Designing a minibinder against an archaeal PC4 domain protein

The target is an archaeal transcriptional coactivator p15 (PC4) C-terminal domain-containing protein.

Target sequence: MANRPIKKFKSGSLEAAIWFNERENNGEIVGFKTVSLKKSWKDKEKDVWRNETLNIRKQDIAKLLVILNKVQEELLLNKEDNENE

Starting binder: SSSRRARIRSALRANIAQQRRVLAKTKDPDTARFLREALAQNERLLAALESSSSEEEEEEEIDIAAAGDSAEDDILAIFAIQYMLLAILMASSS

Computed backbone of the complex, before any changes:
Amino acid sequence: MANRPIKKFKSGSLEAAIWFNERENNGEIVGFKTVSLKKSWKDKEKDVWRNETLNIRKQDIAKLLVILNKVQEELLLNKEDNENE
Amino acid sequence: SSSRRARIRSALRANIAQQRRVLAKTKDPDTARFLREALAQNERLLAALESSSSEEEEEEEIDIAAAGDSAEDDILAIFAIQYMLLAILMASSS
């Protein structure tokens, strides 16, 4: 049975999706949600699209937001370290 | 009004507003702790962007590079990832 995303969000080459997955446990179907982040790019040498996908649990999303904020702060404050005033 | 810096501020404001909405609906204390930290970071970042006066030169160089290709900016990409993660939390929270 093929997985289908419940929702997809896209911005350029970035894509995030919520997937609903089912597993059979002793005759009972158990549903659970997973999250993926995908970045796509074109491999110019082979003229094909490639992607990398990171699977994330729901509980990891808030942690990831914190980490990305720290990266973003570094990138935006990157050049000039002018803290001593 | 269509400057890259204005887009960054707009995306950041949208993310902050969404962070507050998600936090208000979050029941899990561990998730709420991380969301509060992420919100505080974004609020600090917005304040830094609004008070920055010396980054205009960097912005101009980046704008030139974006005009030469489909404007893929690492900073805007991270905001887009944050927005998508927040949308996921909103959609999957109950």

All structures and binding outcomes here are predicted by computer rather than measured in a laboratory.

Trial 1. Does the A80K + L89F variant gain or lose affinity for the target?

Result: It is predicted to lose affinity. The substitutions add charge and aromatic bulk to binder helix 4, but neither version docks reliably, so contacts cannot explain the loss. The starting design remains the current lead.

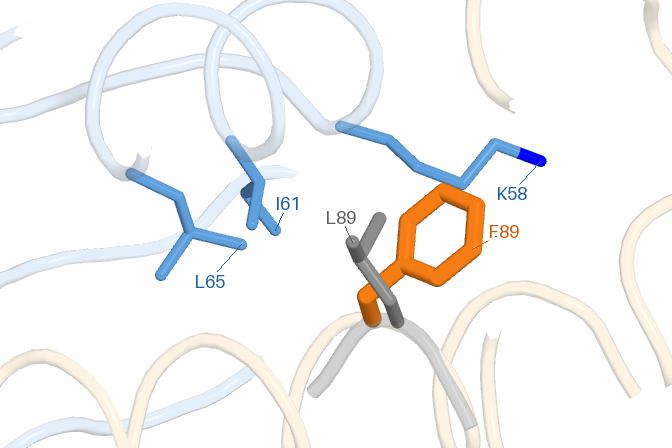
L89F near target Lys58, Ile61 and Leu65, with the old side chain gray, the new one orange and target residues blue. Here and below, any dashes link polar atoms that lie close in one sampled model; the text follows the consensus of the predictions, so the two can differ.

Trial 2. How would you rate F34N for binding?

Result: Neutral, by prediction. A small amide replaces an aromatic ring in binder helix 2, and the binder's placement stays uncertain. The substitution is not kept.

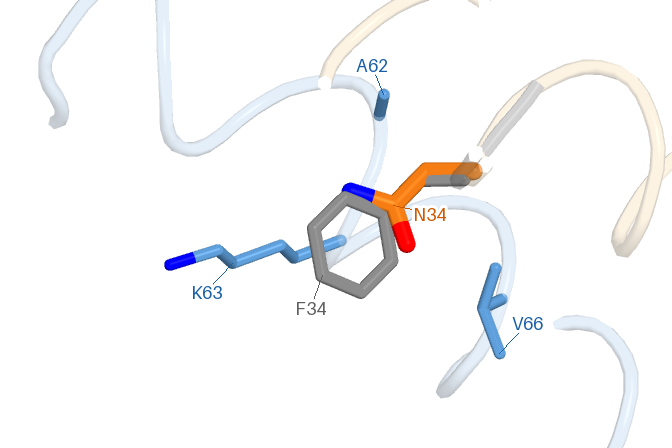
F34N near target Ala62, Lys63 and Val66.

Trial 3. If you tried N42A, what would you anticipate for binding?

Result: A predicted improvement, making this the current lead. The binder now docks, although its Ala42, in helix 2, only grazes target Asn69. Removing the larger, polar asparagine may let the helix settle against the target.

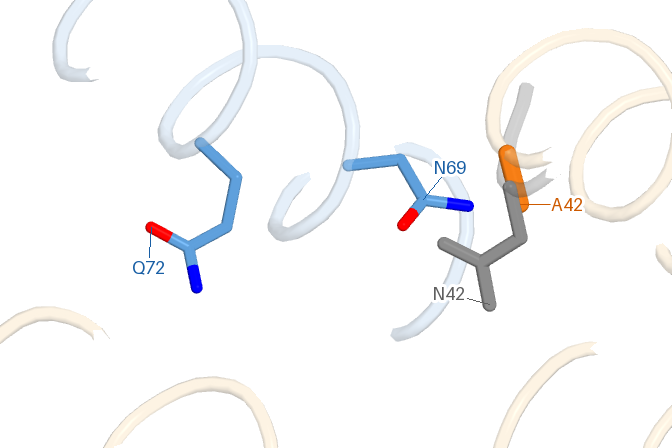
N42A near target Asn69 and Gln72.

Trial 4. True or false: would L45F favor binding relative to the current lead?

Result: False; it is expected to disfavor binding. Binder Leu45, in helix 2, rests against the target's helical Gln72, Leu76 and Leu77. With phenylalanine the docking becomes uncertain, suggesting that the rigid ring fits less well.

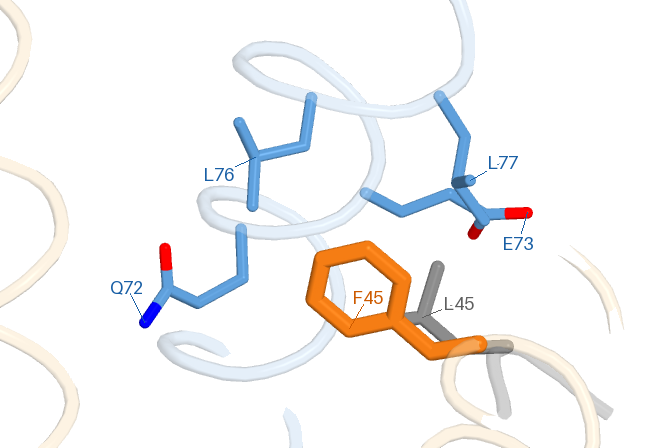
L45F near target Gln72, Glu73, Leu76 and Leu77.

Trial 5. Is the effect of Q41R + L45F on affinity positive, negative or null?

Result: Negative, as modelled. Binder Gln41, in helix 2, touches target Val66 and Asn69. Arginine leaves Val66 and forms a salt bridge with target Glu73, but approaches the similarly charged target Lys70. Binder Phe45 keeps leucine's partners and adds Glu73. Since L45F also loses alone, arginine's share is unclear.

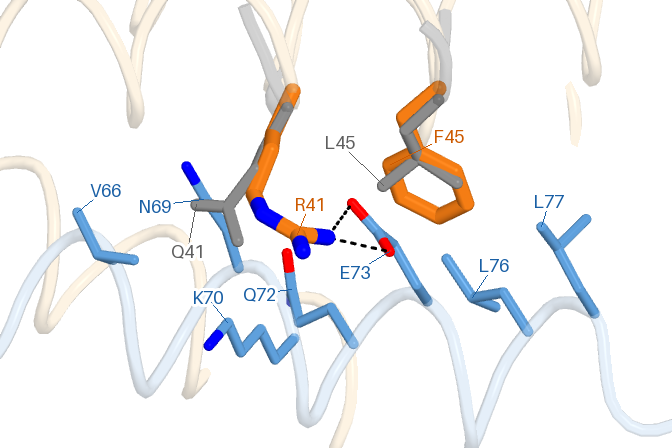
Q41R + L45F near target Asn69, Lys70, Glu73 and Leu76.

Trial 6. Does E37D + A48G reduce the binder's affinity?

Result: Yes, predicted affinity decreases, and docking becomes unreliable. In the current lead's helix 2, Glu37 touches target Val66 and Ala48 touches target Leu77. Both substitutions shorten side chains, and glycine may also loosen the helix.

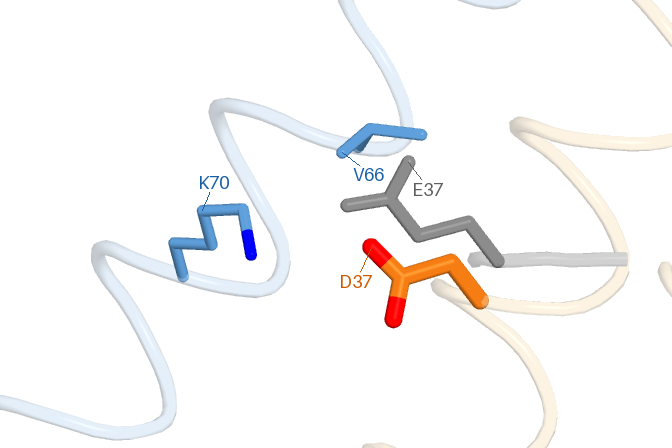
E37D near target Val66 and Lys70.

Trial 7. Does the L35R + I78F variant gain or lose affinity?

Result: It loses a great deal of predicted affinity, with no dependable binding position. Binder Leu35 in helix 2 had met target Ala62, and binder Ile78 in helix 4 had met target Leu68 and Gln72. A buried charge, an oversized ring or both could be responsible.

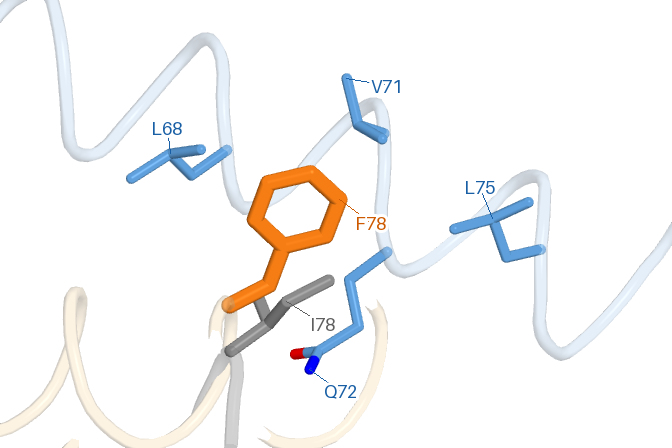
I78F near target Leu68, Val71, Gln72 and Leu75.

Trial 8. How would you rate I88T for binding?

Result: Beneficial, by prediction, and it joins N42A in the current lead. In binder helix 4, threonine keeps isoleucine's contacts with target Phe9, Ile18 and Ile61, trading Val35 for Ala16. Binder Met84 and Ala91 now reach target Ser11 and Phe9, respectively. Target Val66 loses binder Phe34 but gains a backbone hydrogen bond with binder Gln41. The smaller side chain may let the helix sit better on the target's strands.

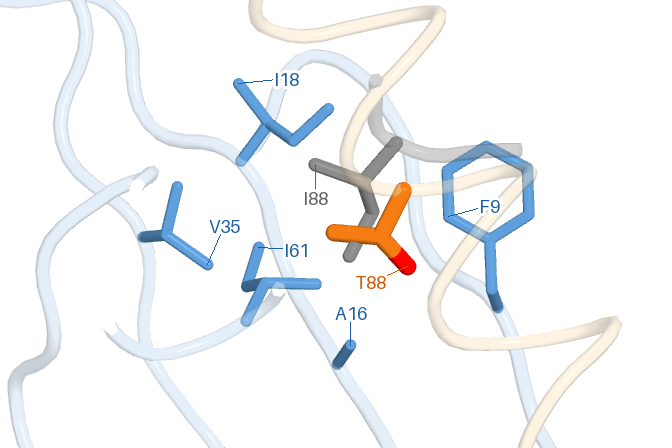
I88T near target Phe9, Ala16, Ile18, Val35 and Ile61.

Trial 9. If you tried Q41E, what would you anticipate?

Result: A decline in computed binding. Glutamate gains a salt bridge with target Lys70 but gives up glutamine's packing against target Val66 and Asn69. It also cannot donate the hydrogen bond to Val66's backbone, and the charge pair apparently does not compensate.

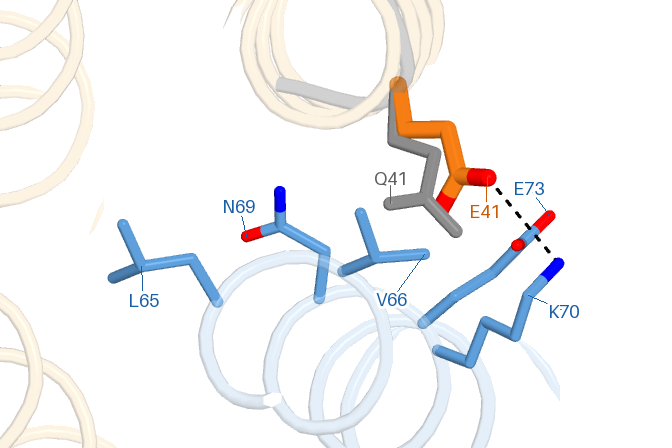
Q41E near target Val66, Asn69 and Lys70.

Trial 10. True or false: would F34I + Q41E favor binding relative to the current lead?

Result: False; it is expected to disfavor binding. Binder Ile34 touches target Ala62 and Lys63, as phenylalanine did. Binder Glu41 retains only target Asn69, so losing the bond and packing with target Val66 is again a plausible cause.

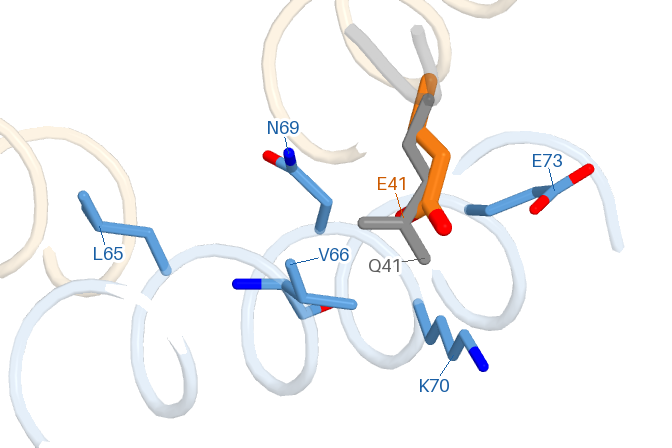
Q41E beside target Leu65, Val66, Asn69 and Lys70.

Trial 11. Is the effect of L35Y + F79L on affinity positive, negative or null?

Result: Strongly negative, as modelled, with no clear docking. In the current lead, Leu35 touches target Ala62, and Phe79 in helix 4 touches target Gln72. As in trial 7, a larger, more polar residue replaces Leu35, though neither trial isolates that change.

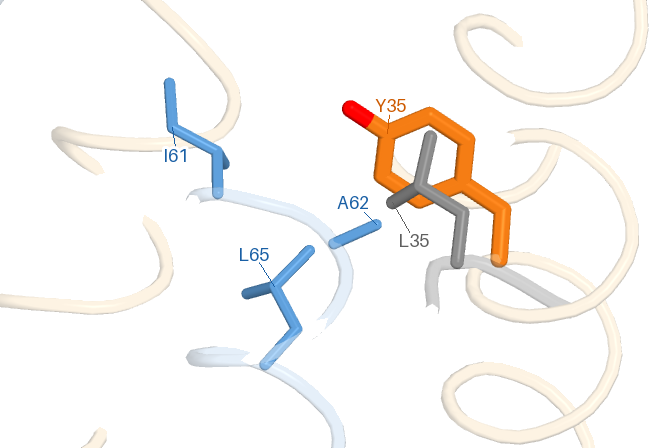
L35Y near target Ile61, Ala62 and Leu65.

Trial 12. Does L45E reduce the binder's affinity?

Result: Yes, predicted affinity falls sharply, and the binder has no settled position. Its Leu45 had nestled against target Glu73, Leu76 and Leu77. Glutamate would put a negative charge beside hydrophobic leucines and another acid, probably a poor match for both.

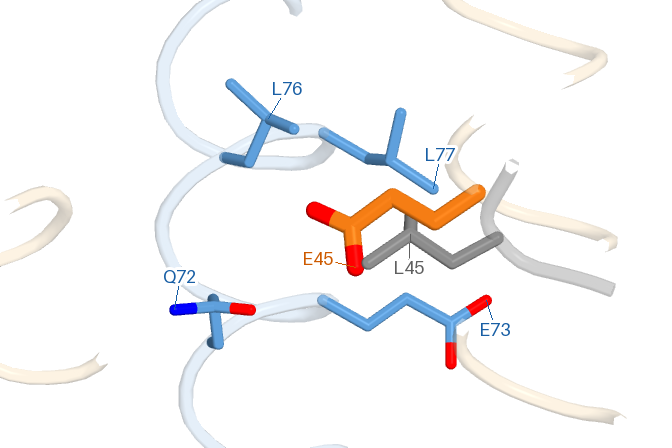
L45E near target Glu73, Leu76 and Leu77.

Trial 13. Does the A87Q + S92L variant gain or lose affinity?

Result: It gains predicted affinity, and both helix 4 substitutions enter the current lead. Binder Gln87 touches target Phe9, as alanine did. Binder Leu92 loses serine's backbone hydrogen bond to target Lys58, still contacts that residue and target Ile18, and adds target Lys33 and Val35. Wider coverage of the strands may explain the gain, but neither substitution is tested alone.

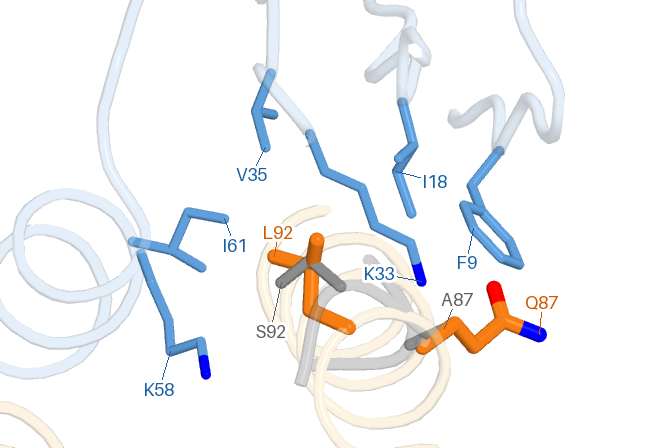
A87Q + S92L near target Phe9, Ile18, Lys33, Val35 and Lys58.

Trial 14. How would you rate Q41D + I78R for binding?

Result: Neutral, by prediction, so the current lead stands. Binder Asp41 trades glutamine's contacts for a salt bridge with target Lys70. Binder Arg78 keeps target Leu68 and Gln72, adding a hydrogen bond to the latter, while binder Phe79 gains target Leu76. Gains and losses may cancel.

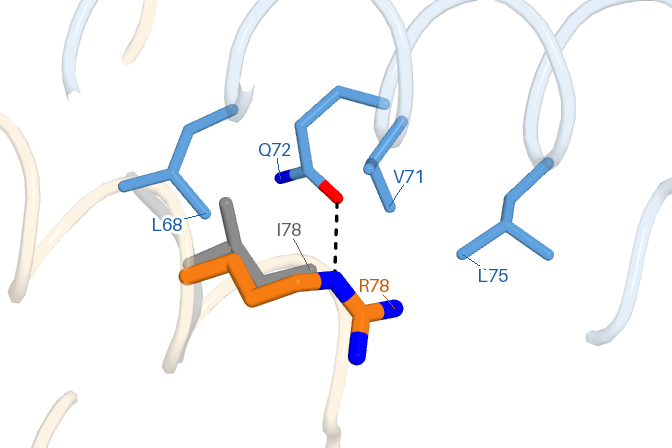
I78R near target Leu68, Val71, Gln72 and Leu75.

Trial 15. If you tried M84I, what would you anticipate?

Result: A decline in computed binding. Binder Met84, in helix 4, lies along target strand residues Phe9, Lys10 and Ser11; isoleucine exchanges Ser11 for target Leu14 and Glu15. Despite some new packing elsewhere, binder Thr31, Leu35 and Gln41 stop packing against target Lys58, Ala62 and Val66, respectively. The branched side chain may shift how the binder sits.

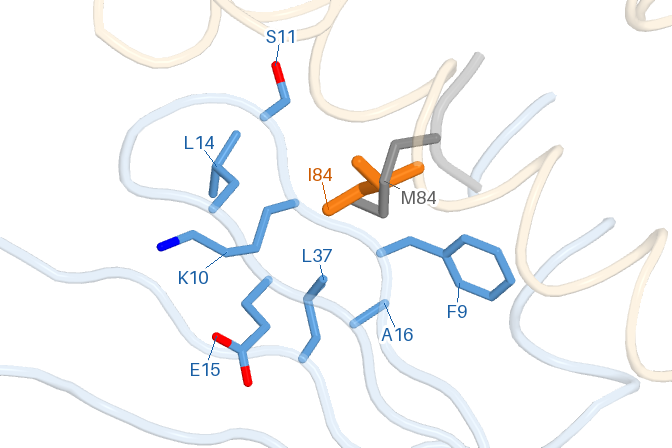
M84I near target Phe9, Lys10, Ser11, Leu14 and Glu15.

Trial 16. True or false: would A38S + M84I favor binding relative to the current lead?

Result: False; weaker binding is expected. In binder helix 2, Ser38 adds a hydrogen bond to target Asn69 but loses alanine's contact with target Val66. Binder Ile84 adds target Leu14, Glu15 and Ala16, and binder Ile64 and Ala65 gain backbone hydrogen bonds. However, binder Leu35, Thr88 and Leu92 lose target Ala62, Ala16 and Val35, respectively. M84I alone might account for the decline.

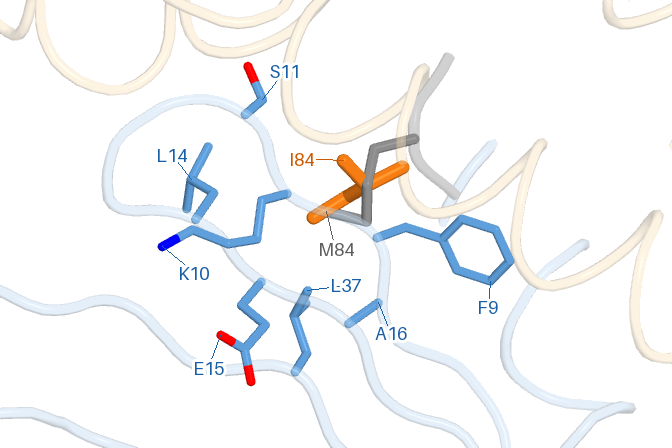
M84I beside target Phe9, Ser11, Leu14 and Ala16.

Trial 17. Is the effect of D63R on affinity positive, negative or null?

Result: Null, as modelled, and it is not kept. Binder Asp63 sits in a loop without a lasting target partner, and arginine only brushes target Lys79. The position is probably too peripheral for charge reversal to matter.

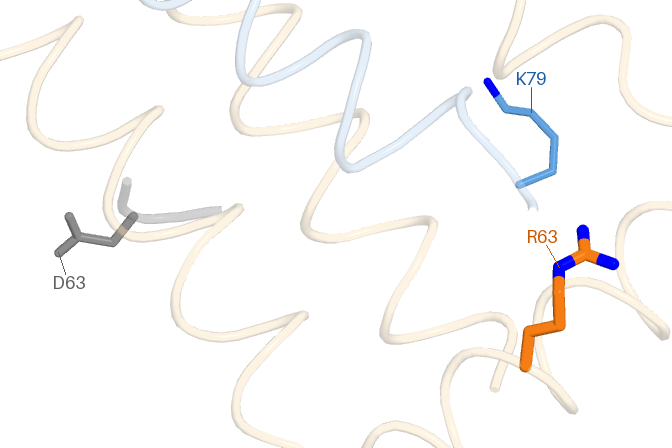
D63R near target Lys79, with the old binder superimposed on the new pose.

The best design overall carries N42A + A87Q + I88T + S92L. It docks confidently and is predicted to bind far better than the start.

Final binder: SSSRRARIRSALRANIAQQRRVLAKTKDPDTARFLREALAQAERLLAALESSSSEEEEEEEIDIAAAGDSAEDDILAIFAIQYMLLQTLMALSS

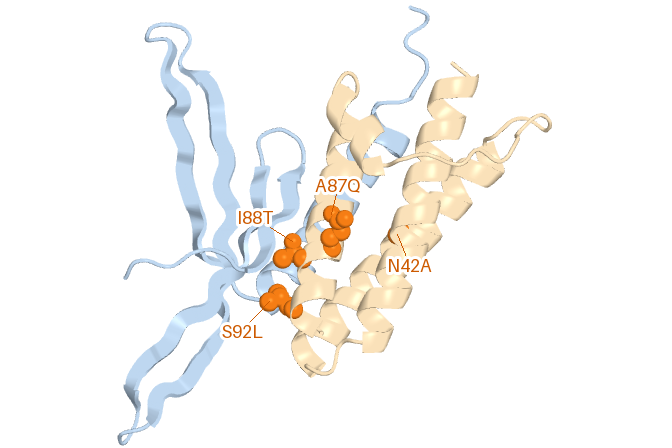
The final complex, with the target pale blue, the binder pale orange and the substituted side chains as orange spheres.

The predictions favor a binder whose helices 2 and 4 cover the target's helical surface from Lys58 to Leu77, with helix 4 also reaching the strands around target Phe9 and Ile18. On binder helix 2, they favor a small alanine at 42, leucine at 45 against target Leu76 and Leu77, and glutamine at 41 to bond with the backbone of target Val66. On helix 4, they favor flexible methionine at 84, compact threonine at 88, and glutamine at 87 together with hydrophobic leucine at 92.

They argue against an acid or aromatic ring at binder position 45, glutamate at 41 and isoleucine at 84. Large polar residues at 35 also look risky, though that evidence comes only from paired substitutions. New salt bridges and hydrogen bonds bring no predicted gain in the variants where the substituted residue gives up its packing on target Val66.